Designing a minibinder for a Thermococcus PqqD family protein

The target, a PqqD family protein from Thermococcus: MEESLLFSPFYKPKIKPLHIISYSDYALCYDYSTGRIFTVNKMGELVLKYSNGSLTIKEIANYVKKDIDEEIDIEIITKDILEFIKHLSKLGLLQNDKEACE

The starting design, a 92-residue minibinder: NKEMEKKLNKILGILAPVMREMVKIALEKQKEGSKFEILDLGKNEELTKKKNKLMKKVDKLIKEYGVDLDELIDKVLELFAVIIEEVKKEMQ

Predicted starting complex, target first:
Amino acid sequence: MEESLLFSPFYKPKIKPLHIISYSDYALCYDYSTGRIFTVNKMGELVLKYSNGSLTIKEIANYVKKDIDEEIDIEIITKDILEFIKHLSKLGLLQNDKEACE
Amino acid sequence: NKEMEKKLNKILGILAPVMREMVKIALEKQKEGSKFEILDLGKNEELTKKKNKLMKKVDKLIKEYGVDLDELIDKVLELFAVIIEEVKKEMQ
Repeated sequence: MEESLLFSPFYKPKIKPLHIISYSDYALCYDYSTGRIFTVNKMGELVLKYSNGSLTIKEIANYVKKDIDEEIDIEIITKDILEFIKHLSKLGLLQNDKEACE
Repeated sequence: NKEMEKKLNKILGILAPVMREMVKIALEKQKEGSKFEILDLGKNEELTKKKNKLMKKVDKLIKEYGVDLDELIDKVLELFAVIIEEVKKEMQ
């Protein structure tokens, strides 16, 4: 039952409100609605910042590419962010994953 | 706020062994090499399932001490940060 939700580069992820403590290398996060406790690295924290419901995954990938000082293929970054968003969905951390279709 | 800190530390002392277990399991499961990493430590209700008597004791102490839940959450997250670093050192 791994394919119950489909995400596309045009999906606009919106992360749930989180309690976050940021450190230099990562952020510790707590979701009050699910009780989930997790960390994200600084790249993941950046994606959380942009996941406000207003930006597509493709747009988020462009912002992330600009923030890193690396020459990386935008298609690779987009794919990696899509997989990260799928992981967040499996953890129950998205507000809008029931509306991921269209 | 010395009295509240003492009460919070007592609750944290009860939670710490389970928190260490959660961190160890999470670090052993973590996939390396992704630019976008998540370390899933689990849910607070998973603690309850494993040690129902322990969580009843913690819940009783939270009510008895009148602990501010937001302050407790902050302290728990800070303790996770310490434990993560300790367990990482033990694994290397």

The site centres on a target strand, G35 to N41, which pairs with the binder's second strand. On one side, target helices present M43, V47, I81 and F84 to binder F36. On the other, the binder's third helix lies across target H19, I21, Y23, Y30 and Y32. All structures and binding effects here are computational predictions, with no experimental measurements behind them. Mutations always refer to the binder, and each variant is built on, and compared with, the running best.

1. What does F80Q mean for binding? Predicted binding is greatly reduced. Binder F80, on the third helix, rests against target I37, whereas the glutamine variant cannot be placed on the target with confidence. A polar amide is probably a poor substitute for a ring against this hydrophobic side chain.

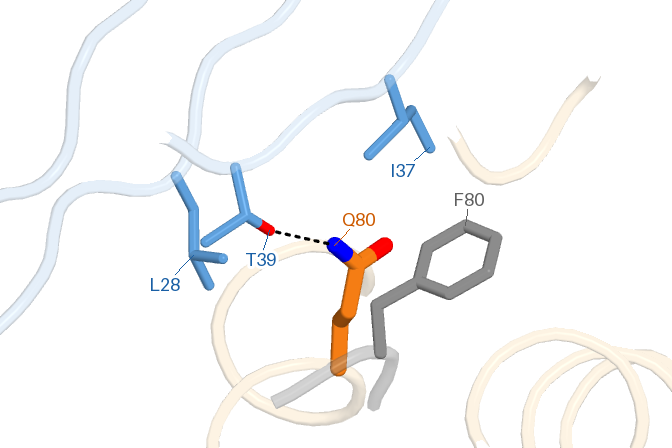
F80Q near target L28, I37 and T39, with the old side chain gray, the new one orange and target residues blue. These views use one predicted model apiece and draw its polar contacts as dashes; a bond that most other predictions lack is treated as absent in the text.

2. Does I84Q give the target a stronger partner? No, a far weaker one is predicted. Binder I84, further along that helix, only grazes target T39, yet replacing it leaves no reliable bound arrangement. So slight a contact hardly explains this; the isoleucine may support the binder's own packing.

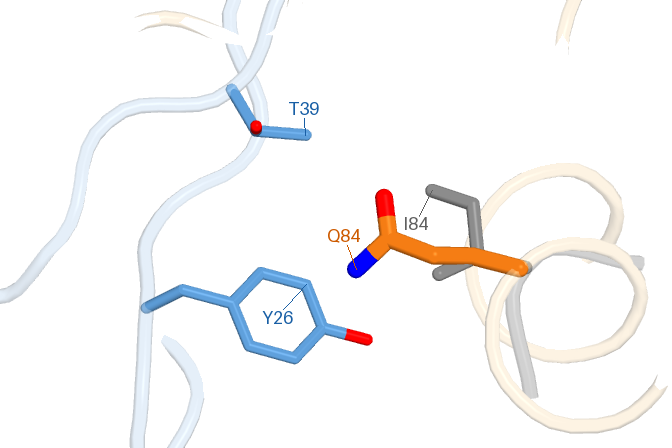
I84Q with target Y26 and T39.

3. Is K35L a good idea or a bad one? Neither, really: modelled binding holds steady. This binder loop position loses its salt bridge to target E70 but gains contact with target I77, keeping target I72 and a backbone hydrogen bond to target N41. Hydrophobic packing may offset the lost charge pair. The lysine stays.

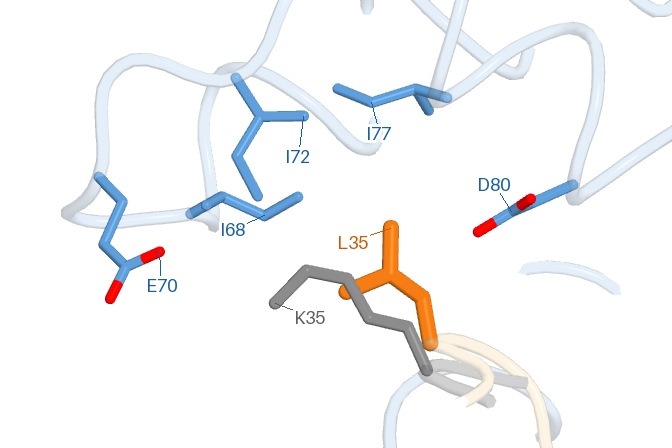
K35L among target I68, E70, I72, I77 and D80.

4. How does L41K alter recognition of the target? Predicted recognition worsens sharply. Binder L41, just past the second strand, lies against target I37 and shares a backbone hydrogen bond with it. Lysine holds no lasting contact, and the backbone pairing of binder E37 with target N41 also goes. A charge seems ill suited to this nonpolar spot.

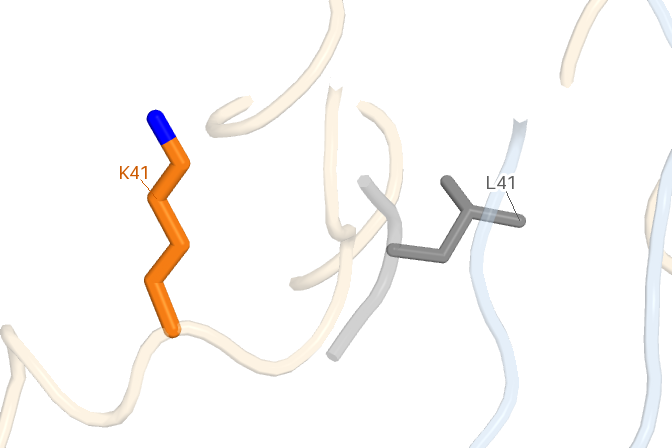
L41K, with the old binder laid onto the new pose and no target residue close enough to draw.

5. Does G42N hurt or help? It helps, by prediction. The binder's loop glycine offers only a backbone hydrogen bond to target I37. Asparagine bonds to that backbone too and also leans on target R36, while binder K43 loses its contacts with target G35 and R36. Added packing and relief of the lysine–arginine repulsion may both contribute. This variant becomes the running best.

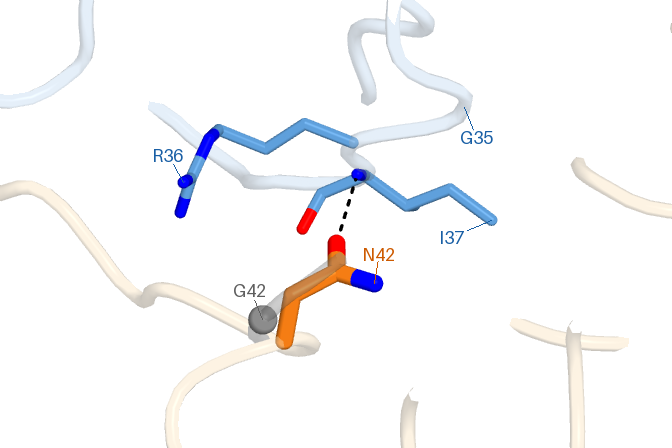
G42N beside target G35, R36 and I37.

6. What follows from M22I? Computed binding is much reduced. Neither side chain at this position in the binder's first helix stays in touch with the target, but binder I73 loses target H19 and Y32. The effect is presumably indirect, with the branched isoleucine perhaps shifting how the binder's helices pack.

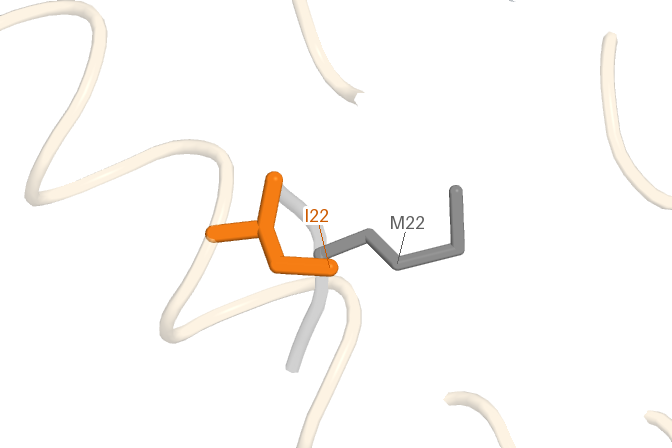
M22I, with no target residue close enough to draw.

7. Would F36Y/D40G make a stronger partner? No, the prediction is a much weaker one, with no trustworthy placement on the target. In the running best, binder F36 nestles among target M43, V47, I81 and F84, and binder D40, on the same strand, forms a salt bridge with target R36. Burying a hydroxyl, removing the charge or loosening the strand could each be costly; this pair cannot tell us which.

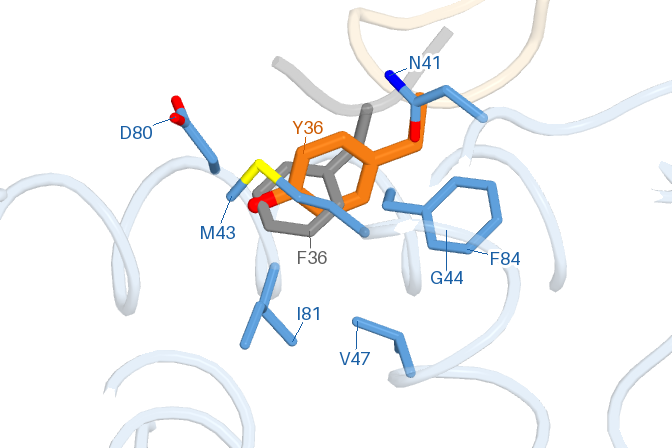
F36Y amid target M43, V47, I81, F84 and their neighbours.

8. And L41A, good idea or bad? Bad; expected binding drops steeply. Alanine keeps both the backbone hydrogen bond and the contact with target I37, so the pattern of contacts does not account for the drop. Taken with L41K, it suggests that this binder position needs leucine's bulk as well as its nonpolar character.

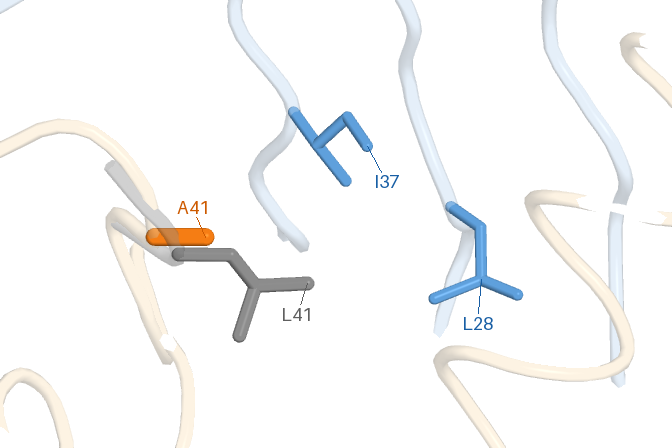
L41A with target L28 and I37.

9. How does S34G change recognition? Modelled recognition improves. Serine and glycine alike merely brush target N41 from this binder loop, and binder L77 loses contact with target L28, so the contacts offer no explanation. Glycine may let the turn before the second strand adopt an easier shape. The running best now carries S34G/G42N.

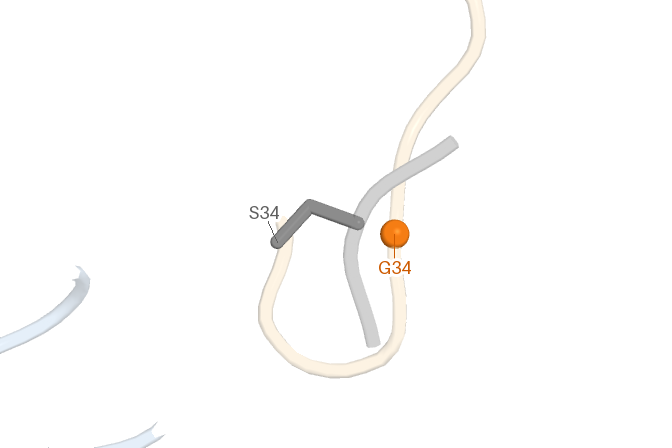
S34G, with no target residue near enough to be shown.

10. On this background, does K35L hurt or help? Neither, as computed. Here binder K35 touches target M43 and I72 and has no salt bridge to lose. Leucine exchanges target M43 for I77 and keeps the backbone hydrogen bond to target N41. Either side chain apparently supplies enough packing, and the lysine remains.

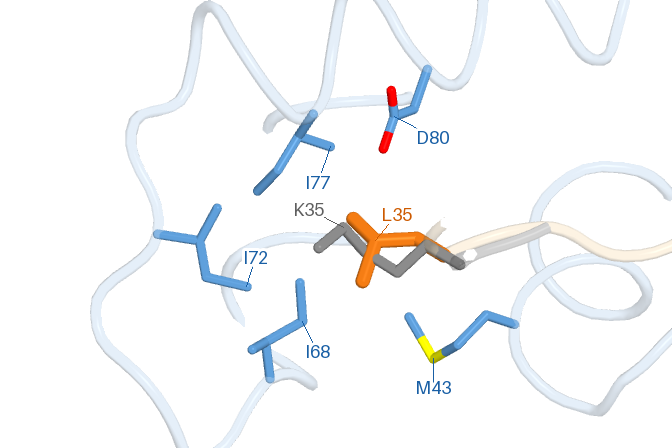
K35L among target M43, I68, I72, I77 and D80.

11. What is the consequence of F36T? Predicted binding is heavily reduced. Threonine still touches target M43 and F84 and gains hydrogen bonds to target D80, but no longer reaches target V47, V64 or I81. The new polar bonds seem unable to pay for a hydrophobic pocket left partly empty.

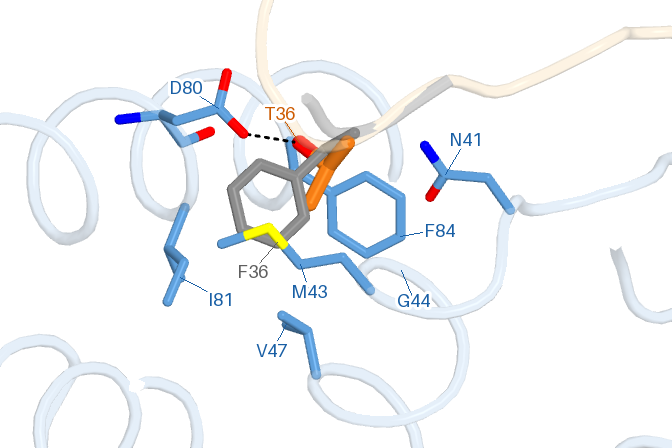
F36T with target M43, V47, D80, I81, F84 and nearby residues.

12. Does D74Y offer the target a stronger partner? No, an equivalent one in the model. On the binder's third helix, a hydrogen bond to target H19 gives way to packing against target I21. Nearby, binder I73 loses target H19, and binder L77 replaces binder F80 against target L28. The exchanges appear to balance, and the aspartate is kept.

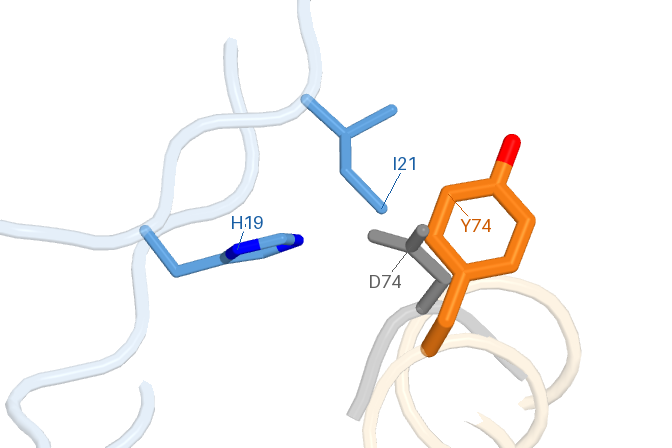
D74Y beside target H19 and I21.

13. Is D40L/L77V a good move? No, predicted affinity falls a long way. Binder L40 touches target F38 and L91 but cannot form the salt bridge to target R36. On the third helix, the shorter binder V77 keeps target I21 and meets L28, but loses target Y30. The missing charge and the missing reach are both plausible causes, and neither is isolated.

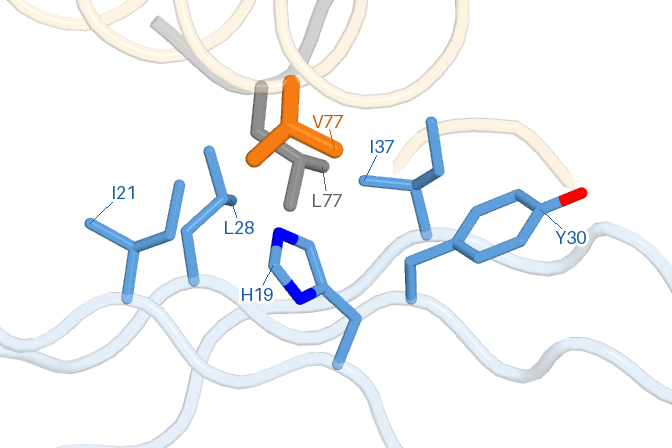
L77V with target H19, I21, L28, Y30 and I37.

14. What does F36I/N42L do to recognition? Computed recognition becomes far worse. Isoleucine at binder position 36 is hydrophobic but misses target V47 and V64, as threonine did. Leucine at binder position 42 touches target I37, while giving up the hydrogen bond to its backbone and the contact with target R36. Either an underfilled pocket or a lost polar anchor could be responsible.

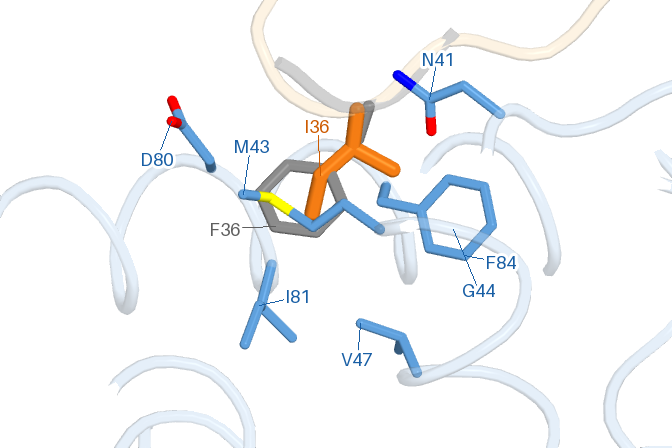
F36I among target M43, V47, I81, F84 and adjacent residues.

15. Does L39N/I73G hurt or help? It hurts badly, according to the prediction. Binder N39 preserves the strand's backbone pairing with target T39 but loses leucine's packing there. Glycine at binder position 73 abandons target H19, Y30 and Y32 and may also weaken the third helix. Both mutations remove nonpolar surface, and their costs cannot be separated.

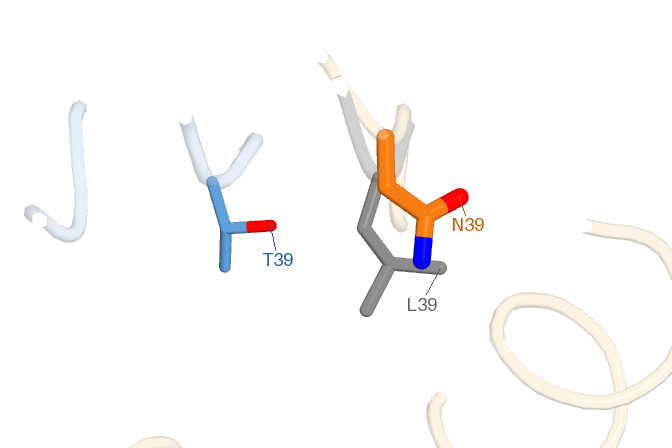
L39N next to target T39.

16. What does G33F/Y65N mean for binding? Predicted binding is enhanced. Where glycine in the binder's first strand made no lasting contact, phenylalanine lies against target E83, F84 and H87. Binder K31 also reaches target H87, and binder L69 meets target Y32. Position 65, in the binder's second helix, stays clear of the target with either residue. The new ring is a plausible contributor, but neither mutation is tested alone. Both join the running best.

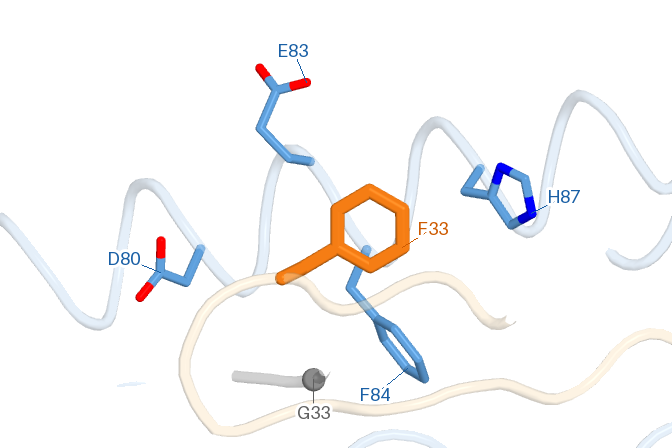
G33F with target D80, E83, F84 and H87, the old binder laid onto the new pose.

17. Does D40T make a stronger partner? No, a far weaker one is expected. Threonine still touches target R36, but the salt bridge is gone. Binder K51 also loses its hydrogen bond to the backbone of target G35, and binder L69 leaves target Y32. This single mutation suggests that the negative charge matters, in keeping with the paired variants carrying D40G and D40L.

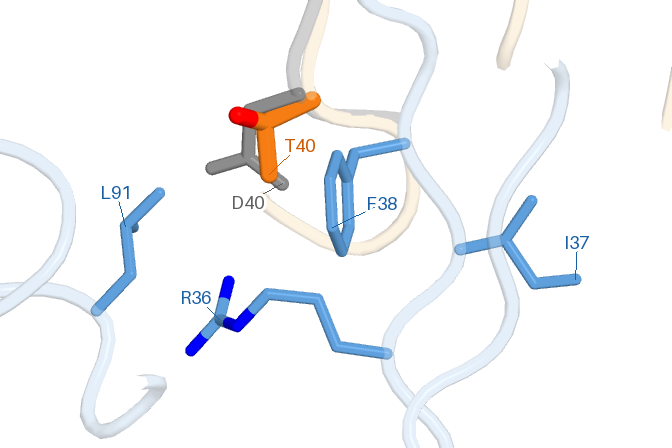
D40T with target R36, I37, F38 and L91.

The best design overall carries G33F/S34G/G42N/Y65N. It is predicted to bind far better than the start, with a confidently modelled interface.

Its sequence: NKEMEKKLNKILGILAPVMREMVKIALEKQKEFGKFEILDLNKNEELTKKKNKLMKKVDKLIKENGVDLDELIDKVLELFAVIIEEVKKEMQ

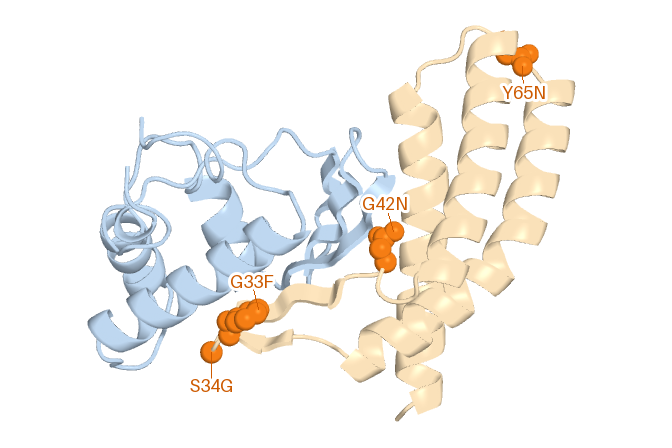
The whole final complex, with the target pale blue, the binder pale orange and side chains that differ from the start as orange spheres.

What, then, does this target want? The predictions favor a binder strand paired with target I37, T39 and N41, with F36 filling the hydrophobic pocket and binder I38 against target F38 and F84. They favor an acid at binder position 40 facing target R36, a bulky nonpolar residue at 41 against target I37, and asparagine at 42. Glycine is preferred at binder position 34, and a ring at 33 looks useful, though it is seen only alongside Y65N.

On the third helix, the predictions favor keeping hydrophobic F80 and I84 and, on less direct evidence, I73 and L77 over the target's sheet. Binder positions 35 and 74 tolerate the substitutions tried. What they disfavor is shrinking the hydrophobic anchors or making them polar, removing the charge of binder D40, and assuming that a residue away from the interface, such as binder M22, is free to change.